A methionine lies among the leucines of a helical, partly hydrophobic surface on the target, a tail fiber assembly protein from Enterobacteriaceae. The binder is an antibody Fv, with heavy (HC) and light (LC) chains each numbered sequentially. All structures and outcomes here are computed, not measured.

Target: VLITQPGDYPADTTTKQPATPWDTWNGEAWVTDTERQRAAELEVARQQRQQRVKQAMASVDLINLKLRAGRSLKPEETAKLNAVLDYIDELNALDISTAPEISWPEAPLALAG

Starting design: VH: EVQLQQSGAELVRPGALVKLSCKASGFRVTSAIIHWVKQRPEQGLELIGWILSLFGLIIYDPKFQDKASITADTSSNTAYLQLSSLTSEDTAVYYCARQGLLYLNYWGQGTTLTVSS VL: DIKMTQSPSSMSASLGESVTITCKASRDIDSYLSWYQQKPWKSPKTLIYYNDNLADGVPSRFSGSGSGQDYSLTISSLESDDTATYYCLQSSLIPSTFGSGTKLELK

Backbone model:
């Protein structure tokens, strides 16, 4: 299904186009359905949080395997695990009701390594 | 600040079941390693086991495998130690502790369990 | 399981003295050794982690040393507040195991 609306149309070719994906026609003008807009923004924020948590979990997969095998962690591995766990804590505690204006916590450098 | 608040003293009969709680403040219990430690009167410390529930990981000392059940609840931010088939050998103070870098760097105040006929 | 042999089981010492408590592991634990202080009716407090690292807020008169199977906690310039029972803990192999404790009393 092609979605041609809302479009970035030349100004001289349209006067009756929705400005946002959440606009509905009331018989005279397009008006924004703010309840739908807010619900969509919250869902995007939830998905963004979930993806960040998944990436963080994946960054410690080897450490998880060591723990399940009953092996000790080296000091640097323990530090990485704790940093990642603290980051996940920050993500899950974040108030996403401010969507789409969200200040995401900065990922620890440990995720890059 | 990080704190672990444990439930109050318990007096129970042999054969009963008890569930001790350890409520976390200042961190999420699901994303921390929480240990349970037993100390019998005038005895040393024994590790019962630990949980890292974010990974679904619960590890027990073999001698507690059939005695203890460790869980955590996200909504109440609380870890639990359940002890079954209680005997006088289970009379002890039970501590929960959060693991920091390599060690148990935050301890609860302990819960005294007395098993008496 | 790794057995931890802690000695002595008890000791008395005077203010200002230095004392040393030892723990021997039944196998090499590669410095995965920590030390805890417990006062009567209180929960344990971490003193030393990973053999020789001082925990936050712990006075520098506490120190750890050792390697392989043999580890020591030294308390220099004893103060009255040091009356307690001290435990080592190995975290090299699950299940982690505590030493049996050393009860320190000041004369």
């Amino acid at each position: 299904v092609l979605i041609t609306q809302p479009g970035d149309y030349p100004a001289d070719t349209t006067t009756k186009q929705p400005a946002t994906p959440w606009d509905t026609w009331n018989g005279e003008a397009w008006v924004t359905d703010t309840e739908r807009q807010r619900a969509a923004e919250l869902e995007v924020a939830r998905q963004q949080r979930q993806q960040r948590v998944k990436q963080a979990m994946a960054s410690v997969d080897l450490i998880n395997l060591k723990l399940r095998a009953g092996r000790s962690l080296k000091p640097e591995e323990t530090a990485k695990l704790n940093a990642v766990l603290d980051y996940i804590d920050e993500l899950n505690a974040l108030d996403i009701s401010t969507a789409p204006e969200i200040s995401w916590p900065e990922a620890p450098l440990a995720l890059a390594g | 600040e990080v704190q672990l608040q444990q439930s109050g003293a318990e007096l129970v009969r042999p054969g009963a079941l008890v569930k001790l709680s350890c409520k976390a403040s200042g961190f999420r219990v699901t994303s921390a390693i929480i240990h349970w430690v037993k100390q019998r009167p005038e005895q040393g410390l024994e590790l019962i086991g630990w949980i890292l529930s974010l990974f679904g990981l619960i590890i027990y000392d073999p001698k507690f495998q059939d005695k203890a059940s460790i869980t955590a609840d996200t909504s109440s931010n609380t870890a639990y130690l359940q002890l079954s088939s209680l005997t006088s050998e289970d009379t002890a103070v039970y501590y929960c502790a959060r693991q920091g870098l390599l060690y148990l760097n935050y301890w609860g105040q302990g819960t005294t369990l007395t098993v008496s006929s | 399981d790794i057995k931890m042999t802690q000695s002595p089981s008890s000791m008395s010492a005077s203010l200002g003295e230095s004392v040393t408590i030892t723990c021997k592991a039944s196998r090499d634990i590669d410095s995965y050794l920590s030390w805890y202080q417990q006062k009567p009716w209180k929960s344990p407090k971490t003193l030393i982690y990973y053999n020789d690292n001082l925990a936050d807020g712990v006075p520098s008169r506490f120190s750890g040393s050792g390697s392989g199977q043999d580890y020591s906690l030294t308390i220099s310039s004893l103060e009255s507040d040091d009356t307690a029972t001290y435990y080592c803990l190995q975290s090299s192999l699950i299940p982690s195991t505590f030493g049996s404790g050393t009860k320190l009393e000041l004369k």

At the start, HC Leu52, Leu54, Phe55 and Leu57 in CDR-H2 cover a patch including target Met57, Leu67, Leu85 and Ile88. HC Arg28 and Ser31 hydrogen-bond to target Asp89, HC Gly100 bonds to target Asn82, and HC Arg98 forms a salt bridge with target Asp86.

## Candidate 1

What happens with arginine in place of HC Ser31 and tyrosine in place of LC Ile94?

The pair underperforms the start in silico. Ser31 bonds to target Asp89, while Ile94 grazes target Leu67. Arginine could in principle pair with the aspartate, but no reliable binding pose emerges.

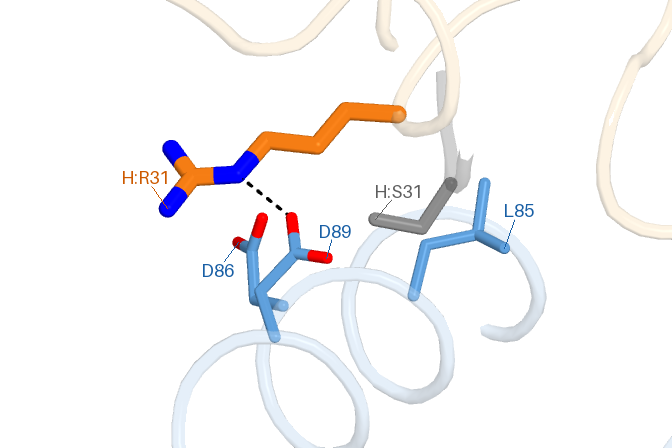
Arginine (orange) in place of HC Ser31 (gray), with target Leu85, Asp86 and Asp89 (blue). Dashes in these pictures mark polar contacts in a single prediction; the discussion ignores those that don't recur across predictions.

## Candidate 2

What about leucine in place of both HC Arg28 and Ser31, with aspartate in place of LC Tyr32?

This is computed to be unfavorable. Both original HC residues bond to target Asp89, and Tyr32 brushes target Pro75. Leucine lacks serine's hydroxyl, but the new contacts are too uncertain to establish a cause.

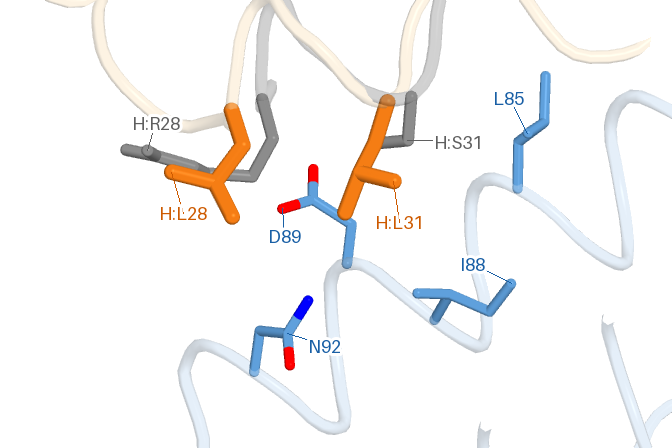
Leucines in place of HC Arg28 and Ser31, with target Leu85, Ile88 and Asp89.

## Candidate 3

How do histidine in place of HC Leu54 and methionine in place of HC Gly100 fare?

They are predicted to be strongly deleterious. Leu54 rests against target Met57 and Ile88, and Gly100's backbone bonds to target Asn82. Polar histidine may suit those greasy neighbors poorly, though the pose is unresolved.

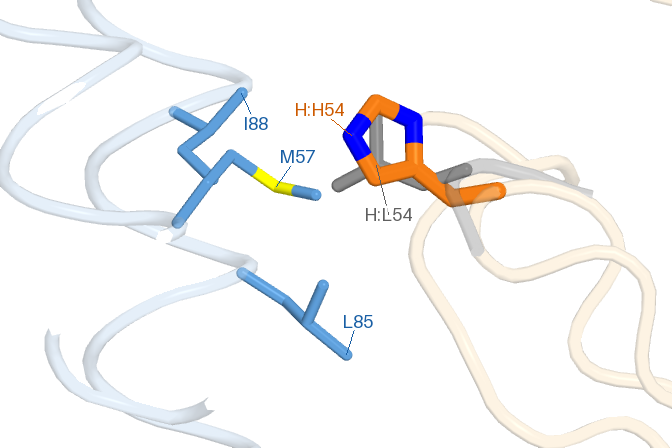
Histidine in place of HC Leu54, with target Met57, Leu85 and Ile88.

## Candidate 4

What follows from glycine in place of HC Arg28 and threonine in place of LC Ser92?

This candidate outperforms the start in silico, becoming the best design so far. Glycine keeps the backbone hydrogen bond to target Asp89, which needs no side chain. Threonine lightly touches target Leu73, where serine has no steady partner. Either substitution could explain the gain.

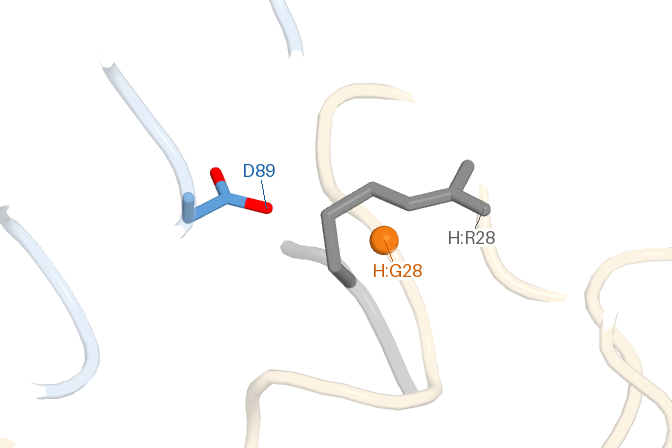
Glycine in place of HC Arg28, with target Asp89.

## Candidate 5

How does that design respond to lysine in place of HC Ser31 and isoleucine in place of LC Tyr32?

The result is computed to be highly unfavorable. Ser31 sits against target Asp89, and Tyr32 against target Pro75. The new arrangement is uncertain, but long side chains may fit poorly at HC 31, even with complementary charge.

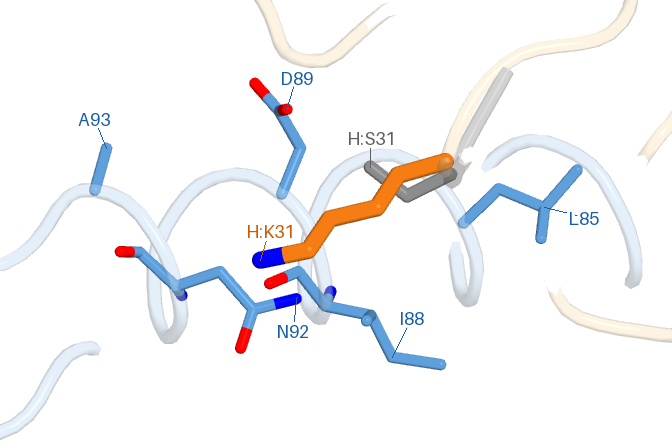
Lysine in place of HC Ser31, overlaid on the earlier pose near target Ile88 and Asp89.

## Candidate 6

What comes of tyrosine in place of HC Leu52, valine in place of HC Ile59 and glycine in place of LC Thr92?

The trio underperforms badly in silico. Leu52 lies against target Leu85, while Ile59 and Thr92 skim target Leu67 and Leu73, respectively. Tyrosine might disrupt the fit between leucines, but no dependable pose shows this.

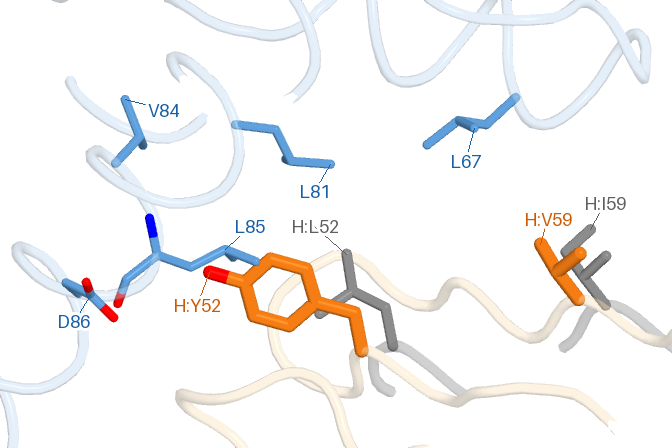
Tyrosine and valine in place of HC Leu52 and Ile59, overlaid on the earlier pose near target Leu67 and Leu85.

## Candidate 7

What do leucine in place of HC Gly100 and tryptophan in place of LC Tyr32 do?

They are predicted to be strongly deleterious. Both add bulk where the original residues meet target Asn82 and Pro75. The antibody cannot be placed confidently, so the cause stays open.

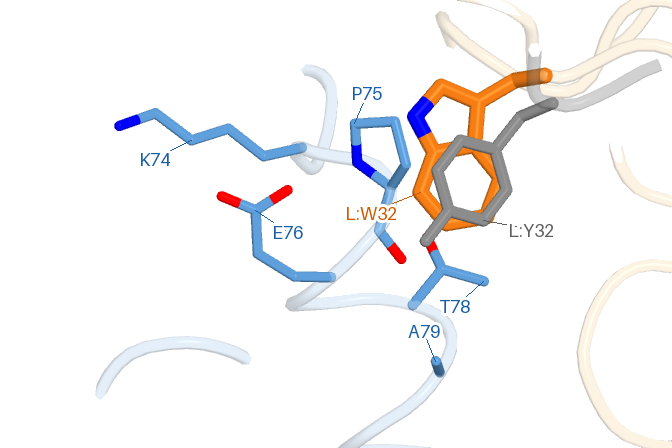
Tryptophan in place of LC Tyr32, overlaid on the earlier pose near target Lys74 and Pro75.

## Candidate 8

How about aspartate in place of HC Gly28, proline in place of HC Phe55 and tyrosine in place of LC Asp30?

This set is computed to be very unfavorable, with no clear pose. Phe55 covers target Met57, Val60 and Asn64, and its backbone bonds to target Arg68. Proline may distort that loop, and aspartate may repel target Asp89. Asp30 has no steady contact to lose.

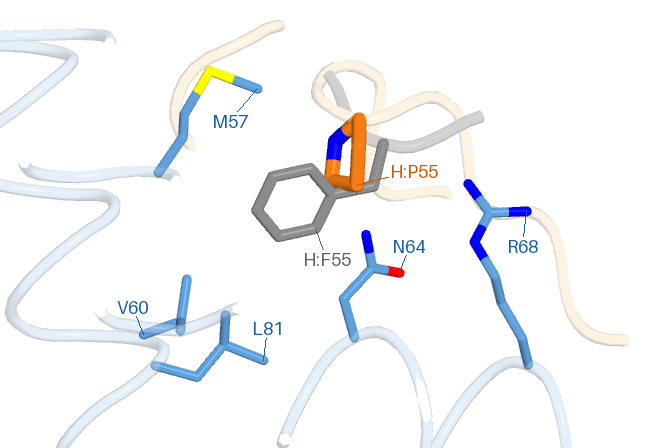
Proline in place of HC Phe55, overlaid on the earlier pose near target Met57, Val60 and Arg68.

## Candidate 9

What results from methionine in place of HC Leu52 and serine in place of HC Phe55?

The pair falls far short, underperforming in silico. Its contacts are unresolved, but small, polar serine probably cannot cover target Met57 and Val60 as the ring does. Methionine may also alter the fit against target Leu85.

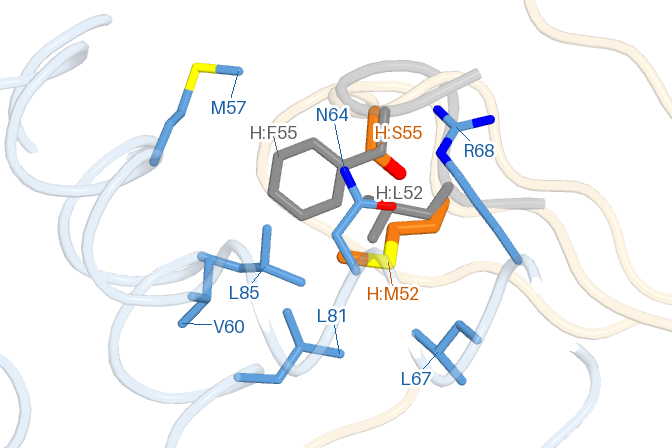
Methionine and serine in place of HC Leu52 and Phe55, overlaid on the earlier pose near target Met57, Val60 and Leu85.

## Candidate 10

Where do alanine in place of HC Leu52, methionine in place of HC Ile59 and asparagine in place of LC Arg27 lead?

The prediction is strongly deleterious. Of the original residues, only Leu52 makes substantial contact, with target Leu85. Alanine may be too short to reach it, though no trustworthy pose confirms this.

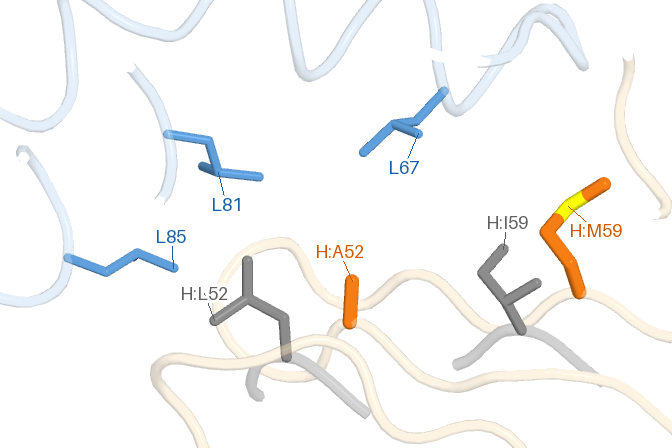
Alanine and methionine in place of HC Leu52 and Ile59, with target Leu67 and Leu85.

## Candidate 11

What is the effect of valine in place of LC Tyr32 and tyrosine in place of LC Thr92?

It is predicted to be roughly neutral, and neither is kept. Valine still meets target Pro75, while position 92 trades a glancing contact with target Leu73 for a backbone hydrogen bond to target Ser72. This edge appears tolerant.

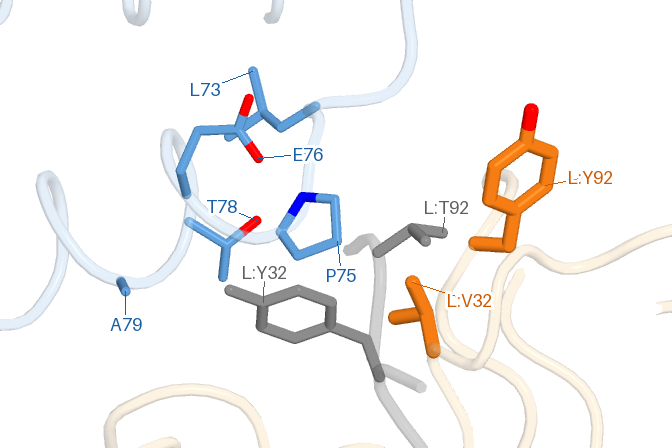
Valine and tyrosine in place of LC Tyr32 and Thr92, with target Leu73 and Pro75.

## Candidate 12

How do phenylalanine in place of HC Leu54 and asparagine in place of HC Leu57 perform?

They underperform severely in silico, leaving the pose in doubt. A ring may crowd Leu54's spot against target Met57 and Ile88. Asparagine offers less nonpolar surface where Leu57 meets target Leu67 and Arg68.

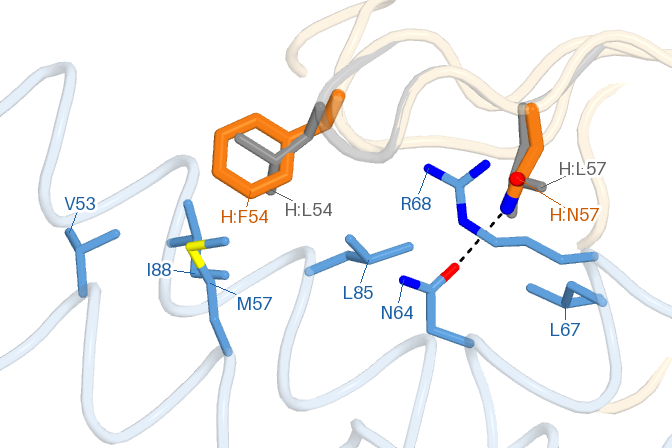
Phenylalanine and asparagine in place of HC Leu54 and Leu57, with target Met57, Leu67, Arg68 and Ile88.

## Candidate 13

What happens with alanine in place of HC Ser31, histidine in place of HC Gly100 and tyrosine in place of HC Leu101?

The combination is predicted to be beneficial, and all three carry forward. Alanine gives up the hydrogen bond to target Asp89 but nestles against it and target Ile88. Histidine bonds to target Asp86, replacing glycine's bond to target Asn82. Tyrosine retains leucine's backbone bond to Asn82 and adds packing against it and target Ala79.

No single substitution earns the credit, but HC 100 evidently has room for a side chain. Histidine may suit it because, unlike methionine or leucine, its side chain can donate a hydrogen bond.

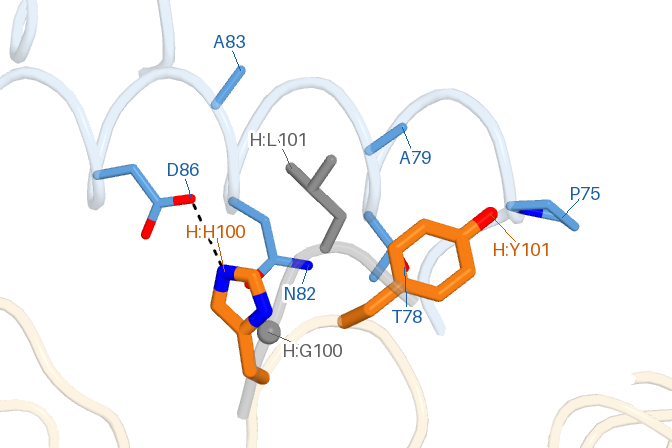
Histidine and tyrosine in place of HC Gly100 and Leu101, with target Ala79, Asn82 and Asp86.

## Candidate 14

What about methionine in place of HC Leu52 and valine in place of HC Leu57?

Against the best design so far, this is computed to be highly unfavorable. The leucines contact target Leu85, Leu67 and Arg68, whereas their replacements yield no convincing pose. Both replacements are hydrophobic, suggesting that shape matters too.

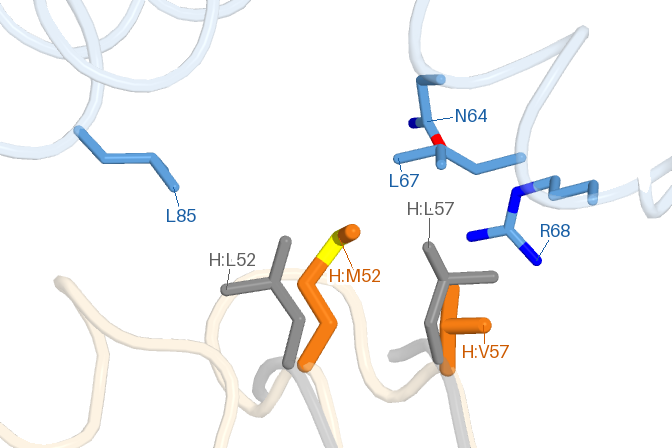
Methionine and valine in place of HC Leu52 and Leu57, overlaid on the earlier pose near target Leu67, Arg68 and Leu85.

## Candidate 15

What comes of glutamate in place of HC Leu54 and tyrosine in place of HC Leu57?

The candidate underperforms by a wide margin in silico. The antibody adopts a different pose, with glutamate forming a salt bridge to target Arg36. Tyrosine lies against target Thr24, Trp25 and Trp30, bonding to Trp25's backbone. These contacts apparently fail to compensate for leaving the leucines' hydrophobic patch.

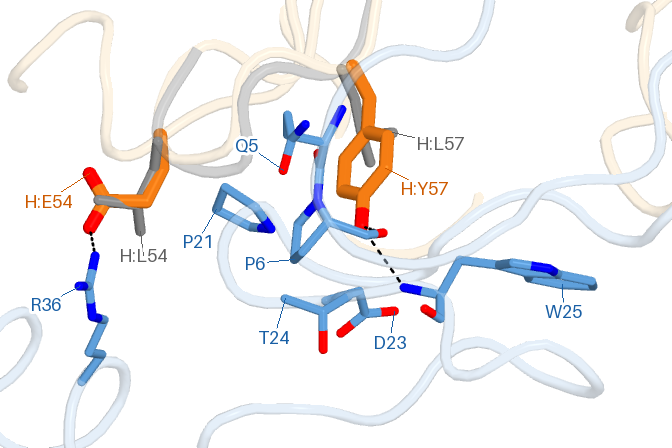
Glutamate and tyrosine in place of HC Leu54 and Leu57, with the old binder overlaid on the new pose near target Trp25 and Arg36.

## Candidate 16

How do glutamate in place of HC Gly56 and glycine in place of HC Leu102 fare?

They are computed to be favorable, and both are kept. Position 56 only grazes target Arg68 before and after, with no salt bridge. Position 102 exchanges packing against target Thr78 for light contact with it and target Asn82. Elsewhere, HC Ala31 gains contact with target Leu85. The interface may settle differently, but the local contacts do not explain the gain.

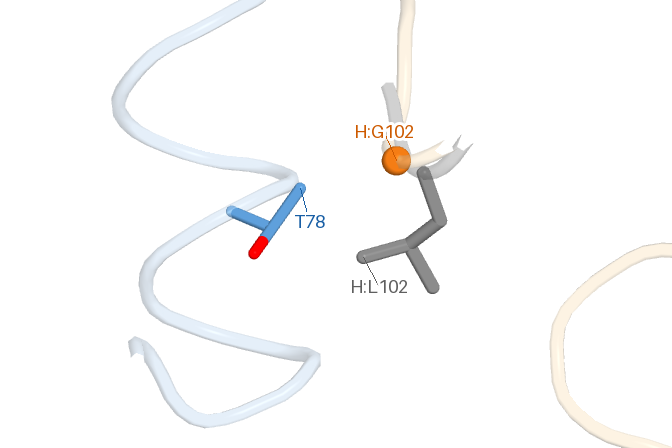
Glycine in place of HC Leu102, with target Thr78.

## What the predictions favor

Candidate 16 is the best overall and far outperforms the start in silico, with a moderately confident interface. It carries HC Gly28, Ala31, Glu56, His100, Tyr101 and Gly102, plus LC Thr92.

Final design: VH: EVQLQQSGAELVRPGALVKLSCKASGFGVTAAIIHWVKQRPEQGLELIGWILSLFELIIYDPKFQDKASITADTSSNTAYLQLSSLTSEDTAVYYCARQHYGYLNYWGQGTTLTVSS VL: DIKMTQSPSSMSASLGESVTITCKASRDIDSYLSWYQQKPWKSPKTLIYYNDNLADGVPSRFSGSGSGQDYSLTISSLESDDTATYYCLQSTLIPSTFGSGTKLELK

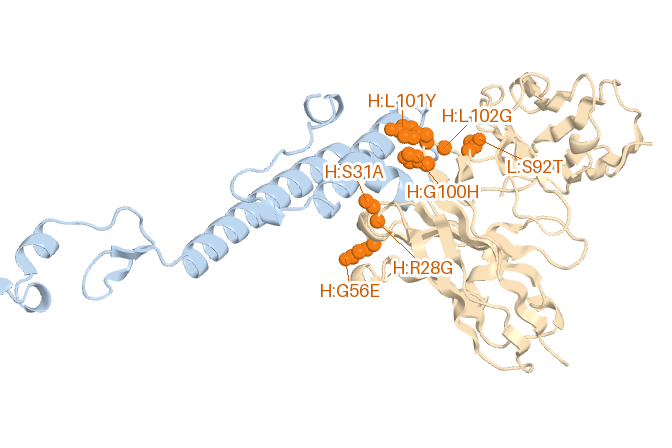
The final complex, with the target pale blue, the binder pale orange and side chains that differ from the start as orange spheres.

The predictions favor a hydrophobic CDR-H2: HC Leu52 against target Leu85, HC Leu54 against target Met57 and Ile88, aromatic HC Phe55 across target Met57, Val60, Asn64 and Leu81, and HC Leu57 against target Leu67 and Arg68.

Around this core, they favor small residues at HC 28 and 31 beside target Asp89, HC Arg98 and His100 as polar partners for target Asp86, and HC Tyr101 over target Ala79 and Asn82. LC Tyr32, Tyr50 and Thr92 hold the target stretch from Ser72 to Pro75, with some apparent latitude at LC 32 and 92.

Although substitutions come only in combinations, the predictions argue against long side chains at HC 31, purely hydrophobic ones at HC 100 and, above all, changes to the shape or polarity of the four hydrophobic CDR-H2 anchors.